# Nanobody substitutions against a helix-turn-helix protein

A phenylalanine on one of the target's helices offers its ring to a cluster of nanobody side chains. The target is a helix-turn-helix domain-containing protein, and the starting nanobody meets it mainly through its CDR3 loop, with help from CDR1.

Target sequence: MTGIEKAIQKFGTGAALGRALGFSKMTISNWKKTGIPPDHIRSVFELTGVTPHELRPDLYPNPTDALPSQEASAK

Starting nanobody: AVQLQASGGGFVQPGGSLRLSCAASGFTFSNFNMGWFRQAPGKEREFVSAIDDDGSSTYYADSVKGRFTISRDNSKNTVYLQMNSLRAEDTATYYCAAGASPFYSRQSYYVYWGQGTQVTVSS

Folding the sequences together gives this model.
Amino acid sequence: MTGIEKAIQKFGTGAALGRALGFSKMTISNWKKTGIPPDHIRSVFELTGVTPHELRPDLYPNPTDALPSQEASAK
Amino acid sequence: AVQLQASGGGFVQPGGSLRLSCAASGFTFSNFNMGWFRQAPGKEREFVSAIDDDGSSTYYADSVKGRFTISRDNSKNTVYLQMNSLRAEDTATYYCAAGASPFYSRQSYYVYWGQGTQVTVSS
């Protein structure tokens, strides 16, 4: 299951995910085919909890790549 | 349609207690972290408390630690905030919110919001 598919499953539908992220259902569907654009990876991670590695393993090959510290979230 | 309905606010004297509830519908409640935020007039909305999706971890702003307790009941799709030892500075509109993010203290990480319930602590 791809990272974008995990995010869709968490929200129930691609339309629901799109509403939360500010994108159309068609854009979310296209990302299943093309991969999420790199400039949207952080915002999708921040809103869904699906990590950069899960979203684009070709760009973030290590499971902890681009993860912010827990202290930044907690603060 | 997603709905978060906050209730349980009211007037209370300093030192008193209130219990807020927030009933959720329109999404899979057990997939979401829940948070409480508050906003007093003329101030920015601020983090109060959060609870992760299965209830195993809870988080509190320093100003409410030891006085407020967050809990959730996934069978009722409801999150609660027990507020004890209330003070005048706790006066605010309290908002519940739902987010899928592991980050719990910033309002921008929450995707669904309730309309709020007013809490007034008057001396």

Every structure and binding effect here is a computer prediction, with nothing measured. Each round makes one substitution in the nanobody and compares the variant with the running best, initially the starting design.

## CDR3 beside the target's tail

Round 1 tries S105Q, lengthening a polar CDR3 serine that has no lasting contact with the target. With S105Q, the predicted association seems to hold. The glutamine finds no regular partner either, which probably explains the tie, and the serine stays.

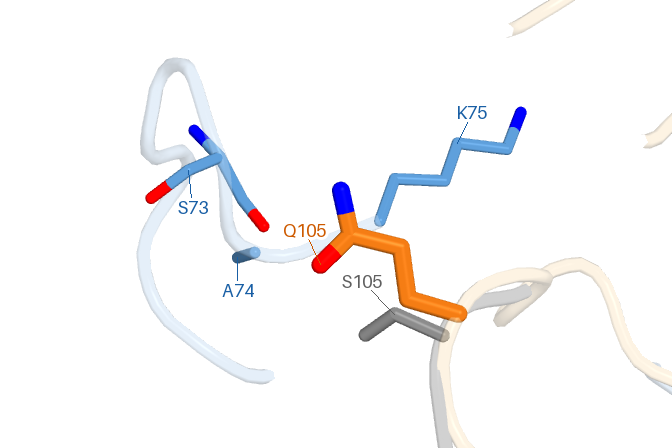
S105Q near target Ser73, Ala74 and Lys75, with the old side chain gray, the new one orange and target residues blue. Only one of the repeated predictions is pictured each time, with dashes for its possible hydrogen bonds; the text goes by what most predictions agree on, which may be fewer bonds.

In round 2, R106M removes the charge of a CDR3 arginine that grazes target Ala72. The modelled complex seems more loosely bound. The variant cannot be placed reliably, and so faint an original contact does not explain the loss.

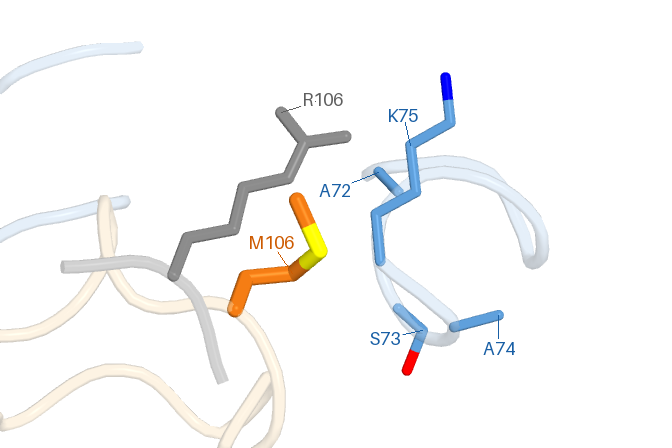
R106M beside target Ala72, Ser73, Ala74 and Lys75.

## Around target Phe11

Round 3, A100L, enlarges a CDR3 alanine nestled against target Lys10, Phe11 and Thr48. Relative to the running best, it makes the nanobody a poorer predicted binder. No dependable binding geometry emerges. A space that suits a methyl group may be too tight for branched leucine.

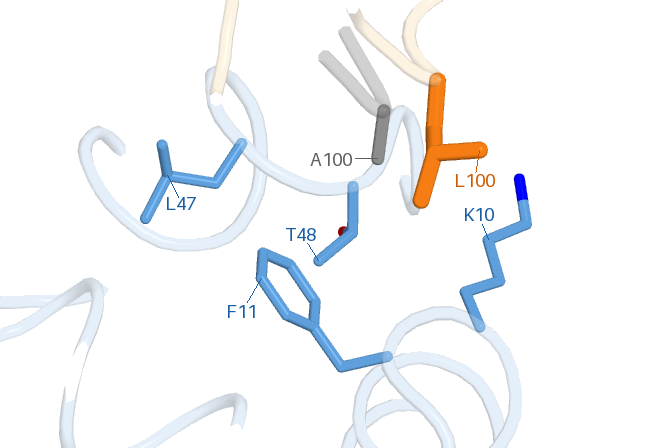
A100L among target Lys10, Phe11, Leu47 and Thr48.

Round 4, Y112F, takes the hydroxyl off a CDR3 tyrosine resting on target Phe11. Computed binding deteriorates, and the variant's position is uncertain. Since the ring remains, the hydroxyl appears to matter, although it has no evident partner on the target.

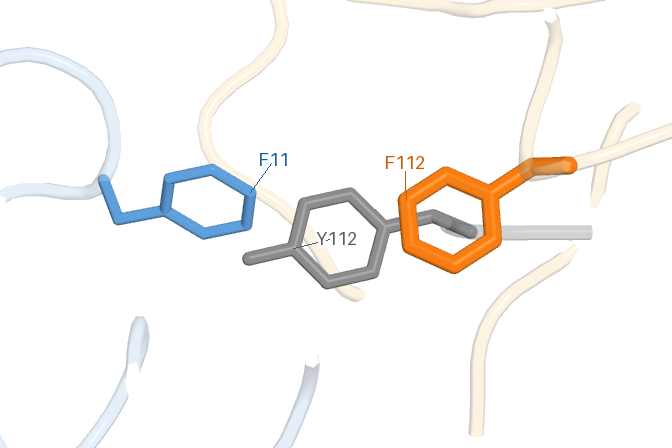
Y112F next to target Phe11.

Round 5 tests V111W at a CDR3 valine that lies against target Phe11 and Ala20. Following V111W, predicted binding is reduced. The new contacts cannot be assigned with confidence, but the broad indole plausibly crowds a surface that compact valine fits.

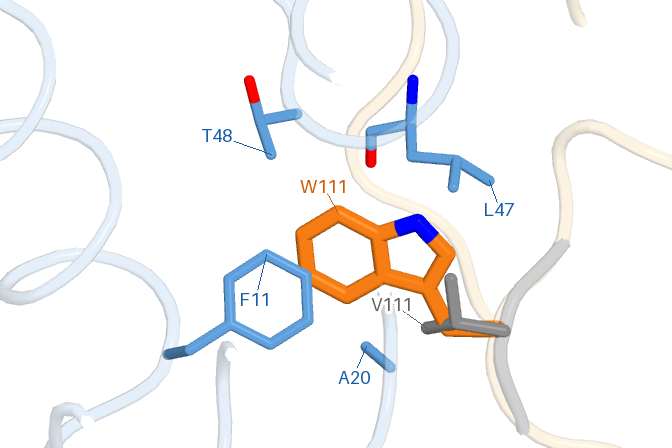
V111W laid onto the earlier design's pose, with target Phe11, Ala20, Leu47 and Thr48.

In round 6, F32Y adds a hydroxyl to the CDR1 phenylalanine that leans on target Phe11. The binder is expected to lose affinity relative to the running best. Its placement is unresolved; one possible cost is burying a polar group in a nonpolar contact.

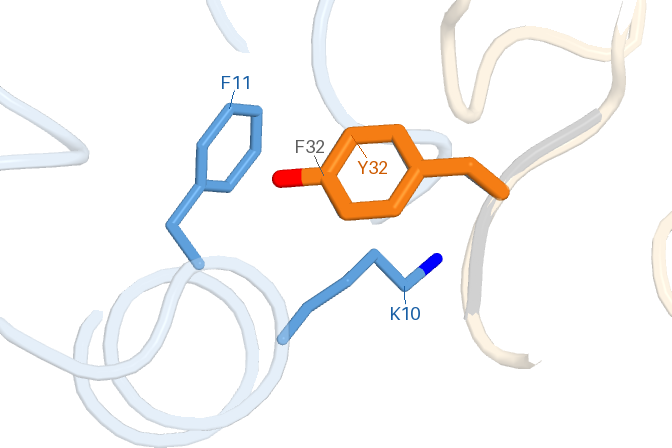
F32Y overlaid on the earlier design's pose, with target Lys10 and Phe11.

## CDR3 from target Glu46 to the tail

Round 7, S101R, replaces a CDR3 serine that hydrogen-bonds to the backbone of target Glu46 and sits against target Leu47. The modelled association seems to deteriorate, leaving no trustworthy arrangement. Bonding to a backbone requires a close approach, which a long, charged arginine may obstruct.

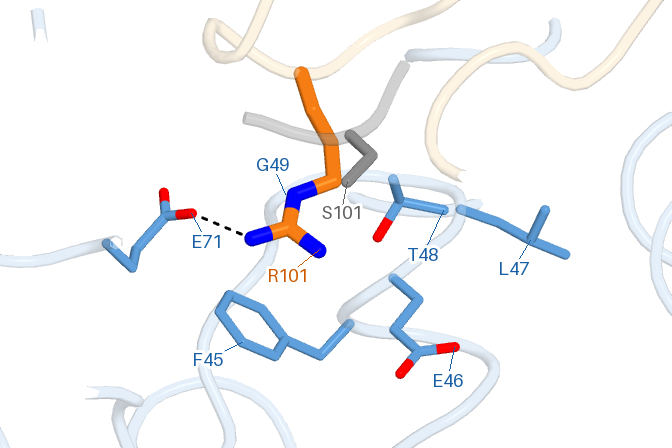
S101R with target Phe45 through Gly49 and Glu71.

Round 8, R106L, puts leucine in place of the CDR3 arginine that skims target Ala72. The complex is predicted to be more loosely bound, with no clear orientation. Leucine and methionine both lack arginine's charge and polar tip, so one of those features may be useful here.

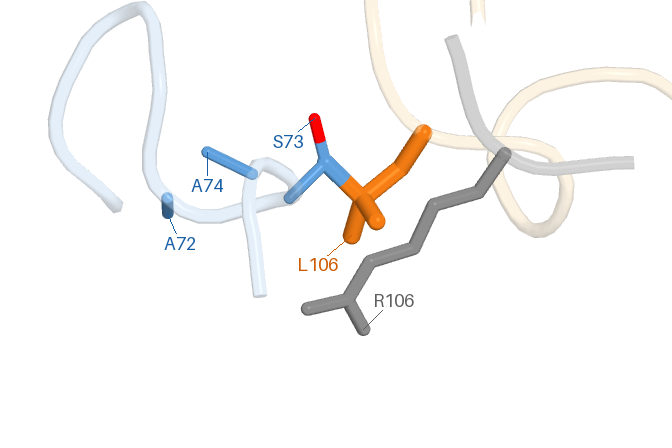
R106L beside target Ala72, Ser73 and Ala74.

Round 9, Y104L, puts leucine in place of a CDR3 tyrosine lying on target Ala74. Relative to the running best, it makes the nanobody a better predicted binder. Leu104 only brushes target Ser73, but the binder's Tyr59, in CDR2, now meets target Ala74 and Lys75. The smaller side chain may let the target's tail settle against CDR2. Y104L is carried forward.

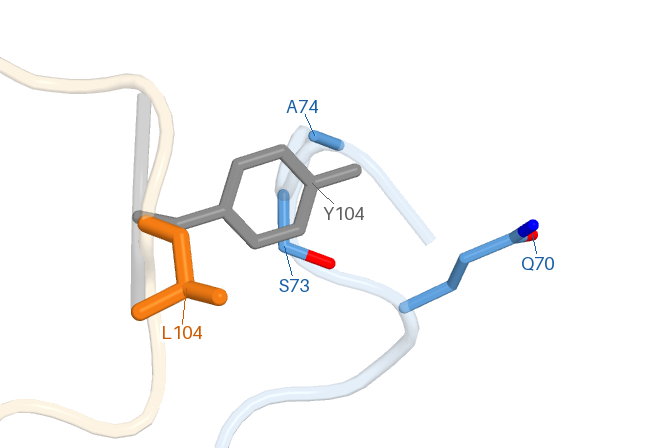
Y104L with target Gln70, Ser73 and Ala74.

Round 10 makes P102D at a CDR3 proline that now contacts target Phe45 and Gly49. Predicted binding deteriorates sharply, and no convincing complex forms in the model. Aspartate probably costs twice, releasing proline's restraint on the loop and bringing a charge to a nonpolar surface.

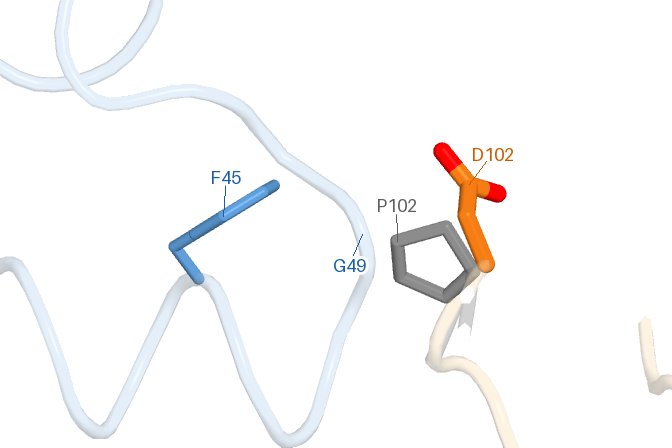
P102D laid onto the earlier design's pose, with target Phe45 and Gly49.

## CDR3 on the Phe11 patch

Round 11 applies Y112F to the design carrying Leu104, where the tyrosine still rests on target Phe11. Following Y112F, computed binding is greatly reduced, and the binding geometry is again uncertain. Losses in both backgrounds strengthen the case for the hydroxyl, perhaps as a support for the loop's shape.

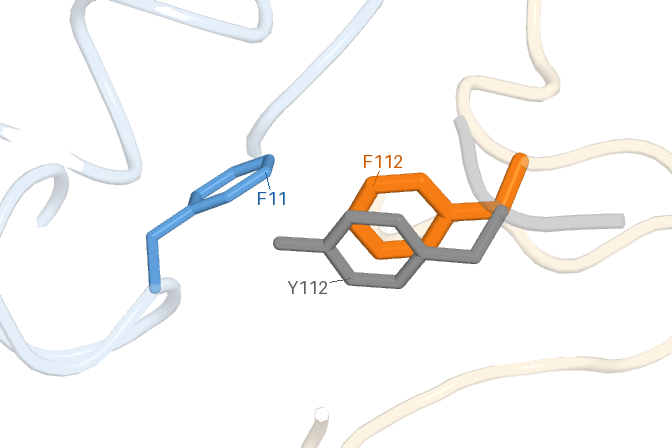
Y112F beside target Phe11.

Round 12, A100H, sets an imidazole ring where the CDR3 alanine meets target Lys10, Phe11 and Thr48. The binder shows a large predicted loss in affinity and cannot be positioned with confidence. Histidine and leucine differ chemically but both outsize alanine, which suggests that room is the limit.

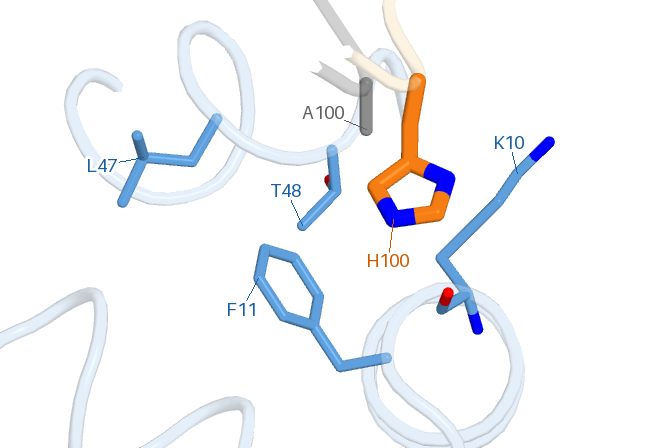
A100H among target Lys10, Phe11, Leu47 and Thr48.

## CDR2 and the rim of the interface

Round 13, R106Y, gives an aromatic ring to the CDR3 position where arginine lightly touches target Ala72. The predicted association seems to deteriorate. Tyrosine makes only glancing contact with target Ser69, Gln70 and Glu71, while binder Tyr59 loses target Lys75. Every replacement tried here is neutral, so the positive charge may be what counts.

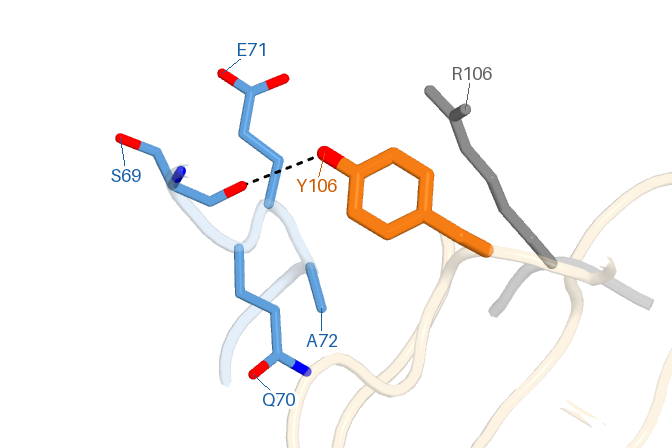
R106Y near target Ser69, Gln70, Glu71 and Ala72.

Round 14, D52N, turns a CDR2 aspartate with no persistent target contact into its neutral amide. The modelled complex seems more tightly bound. Asparagine has no stable contact either, so contacts do not explain the gain; removing the charge might alter local electrostatics or loop shape. D52N joins Y104L in the running best.

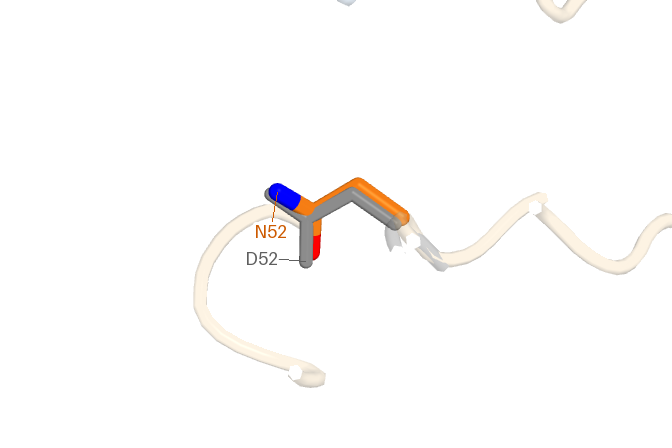
D52N, with no target residue close enough to draw.

Round 15, Y59W, enlarges the CDR2 tyrosine that now lies against target Ala74 and hydrogen-bonds to its backbone. Relative to the running best, it makes the nanobody a poorer predicted binder. Tryptophan still touches that alanine, joined by binder Phe47 and Ser105, but the hydrogen bond is gone. The added packing apparently cannot make up for it.

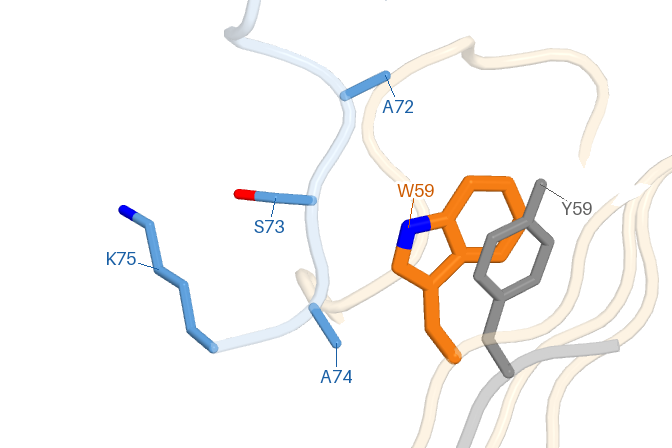
Y59W with target Ala72, Ser73, Ala74 and Lys75.

Round 16, S108V, changes a CDR3 serine just within reach of target Leu47. Computed binding improves. Valine's contact with that leucine is similarly marginal, leaving the cause unclear, though its branched, nonpolar side chain may steady the loop. S108V is carried forward.

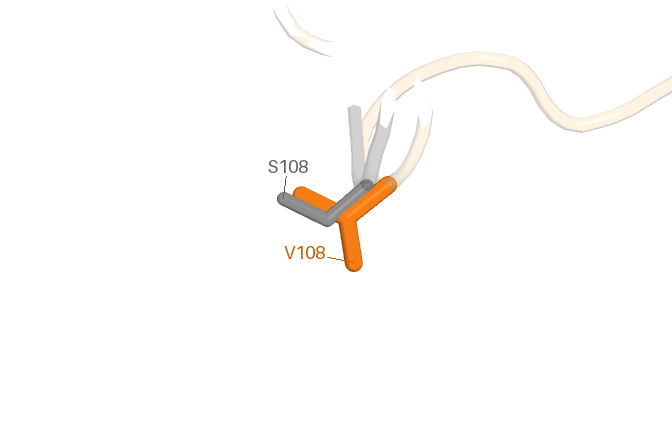
S108V, with no target residue near enough to be shown.

## CDR3 against target Phe45

Round 17, F103I, replaces a CDR3 phenylalanine that spans target Phe45, Glu46, Pro68 and Ser73. Following F103I, predicted binding is greatly reduced. The nanobody shifts on the target, and isoleucine meets target Glu71 instead. The flat ring probably bridges helix and tail in a way that a shorter, branched side chain cannot.

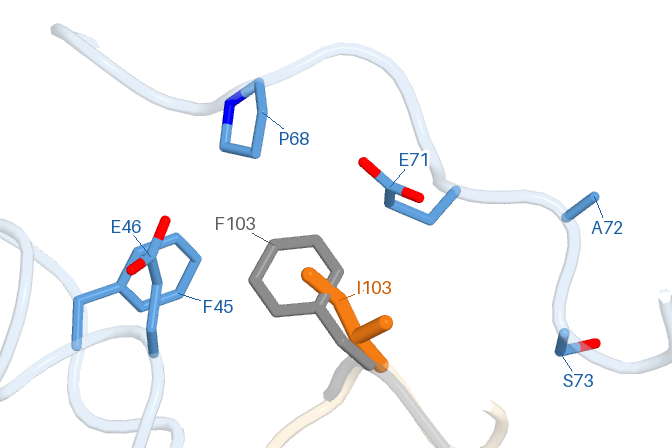
F103I with target Phe45, Glu46, Pro68, Glu71, Ala72 and Ser73.

## The whole interface

The best design overall carries D52N, Y104L and S108V. It is predicted to bind far better than the start, with moderate confidence in the modelled interface.

Final nanobody: AVQLQASGGGFVQPGGSLRLSCAASGFTFSNFNMGWFRQAPGKEREFVSAINDDGSSTYYADSVKGRFTISRDNSKNTVYLQMNSLRAEDTATYYCAAGASPFLSRQVYYVYWGQGTQVTVSS

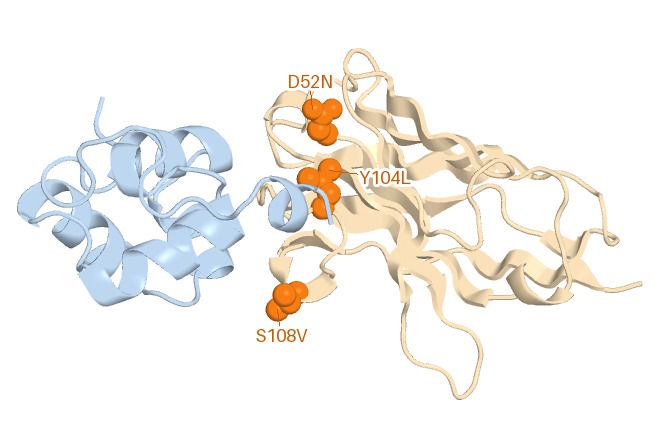
The final complex, with the target pale blue, the binder pale orange and the side chains that differ from the start as orange spheres.

The predictions favor a closely fitted CDR3 core. The binder's Pro102 and aromatic Phe103 cover target Phe45, while its Ser101 and Tyr109 hydrogen-bond to target Glu46. Around target Phe11 and Ala20, they favor small Ala100, compact Val111 and nonpolar Phe32 on the binder, whose Asn31 bonds to the backbone of target Lys10. Tyrosine is preferred to phenylalanine at binder position 112, although it is not among the final model's contacts.

At the binder's rim, the predictions favor leucine at 104, valine at 108, neutral asparagine at 52, arginine at 106 and tyrosine at 59. They argue against extra bulk at 59, 100, 101 or 111, a hydroxyl at 32, an acid in place of Pro102, and loss of the ring at 103.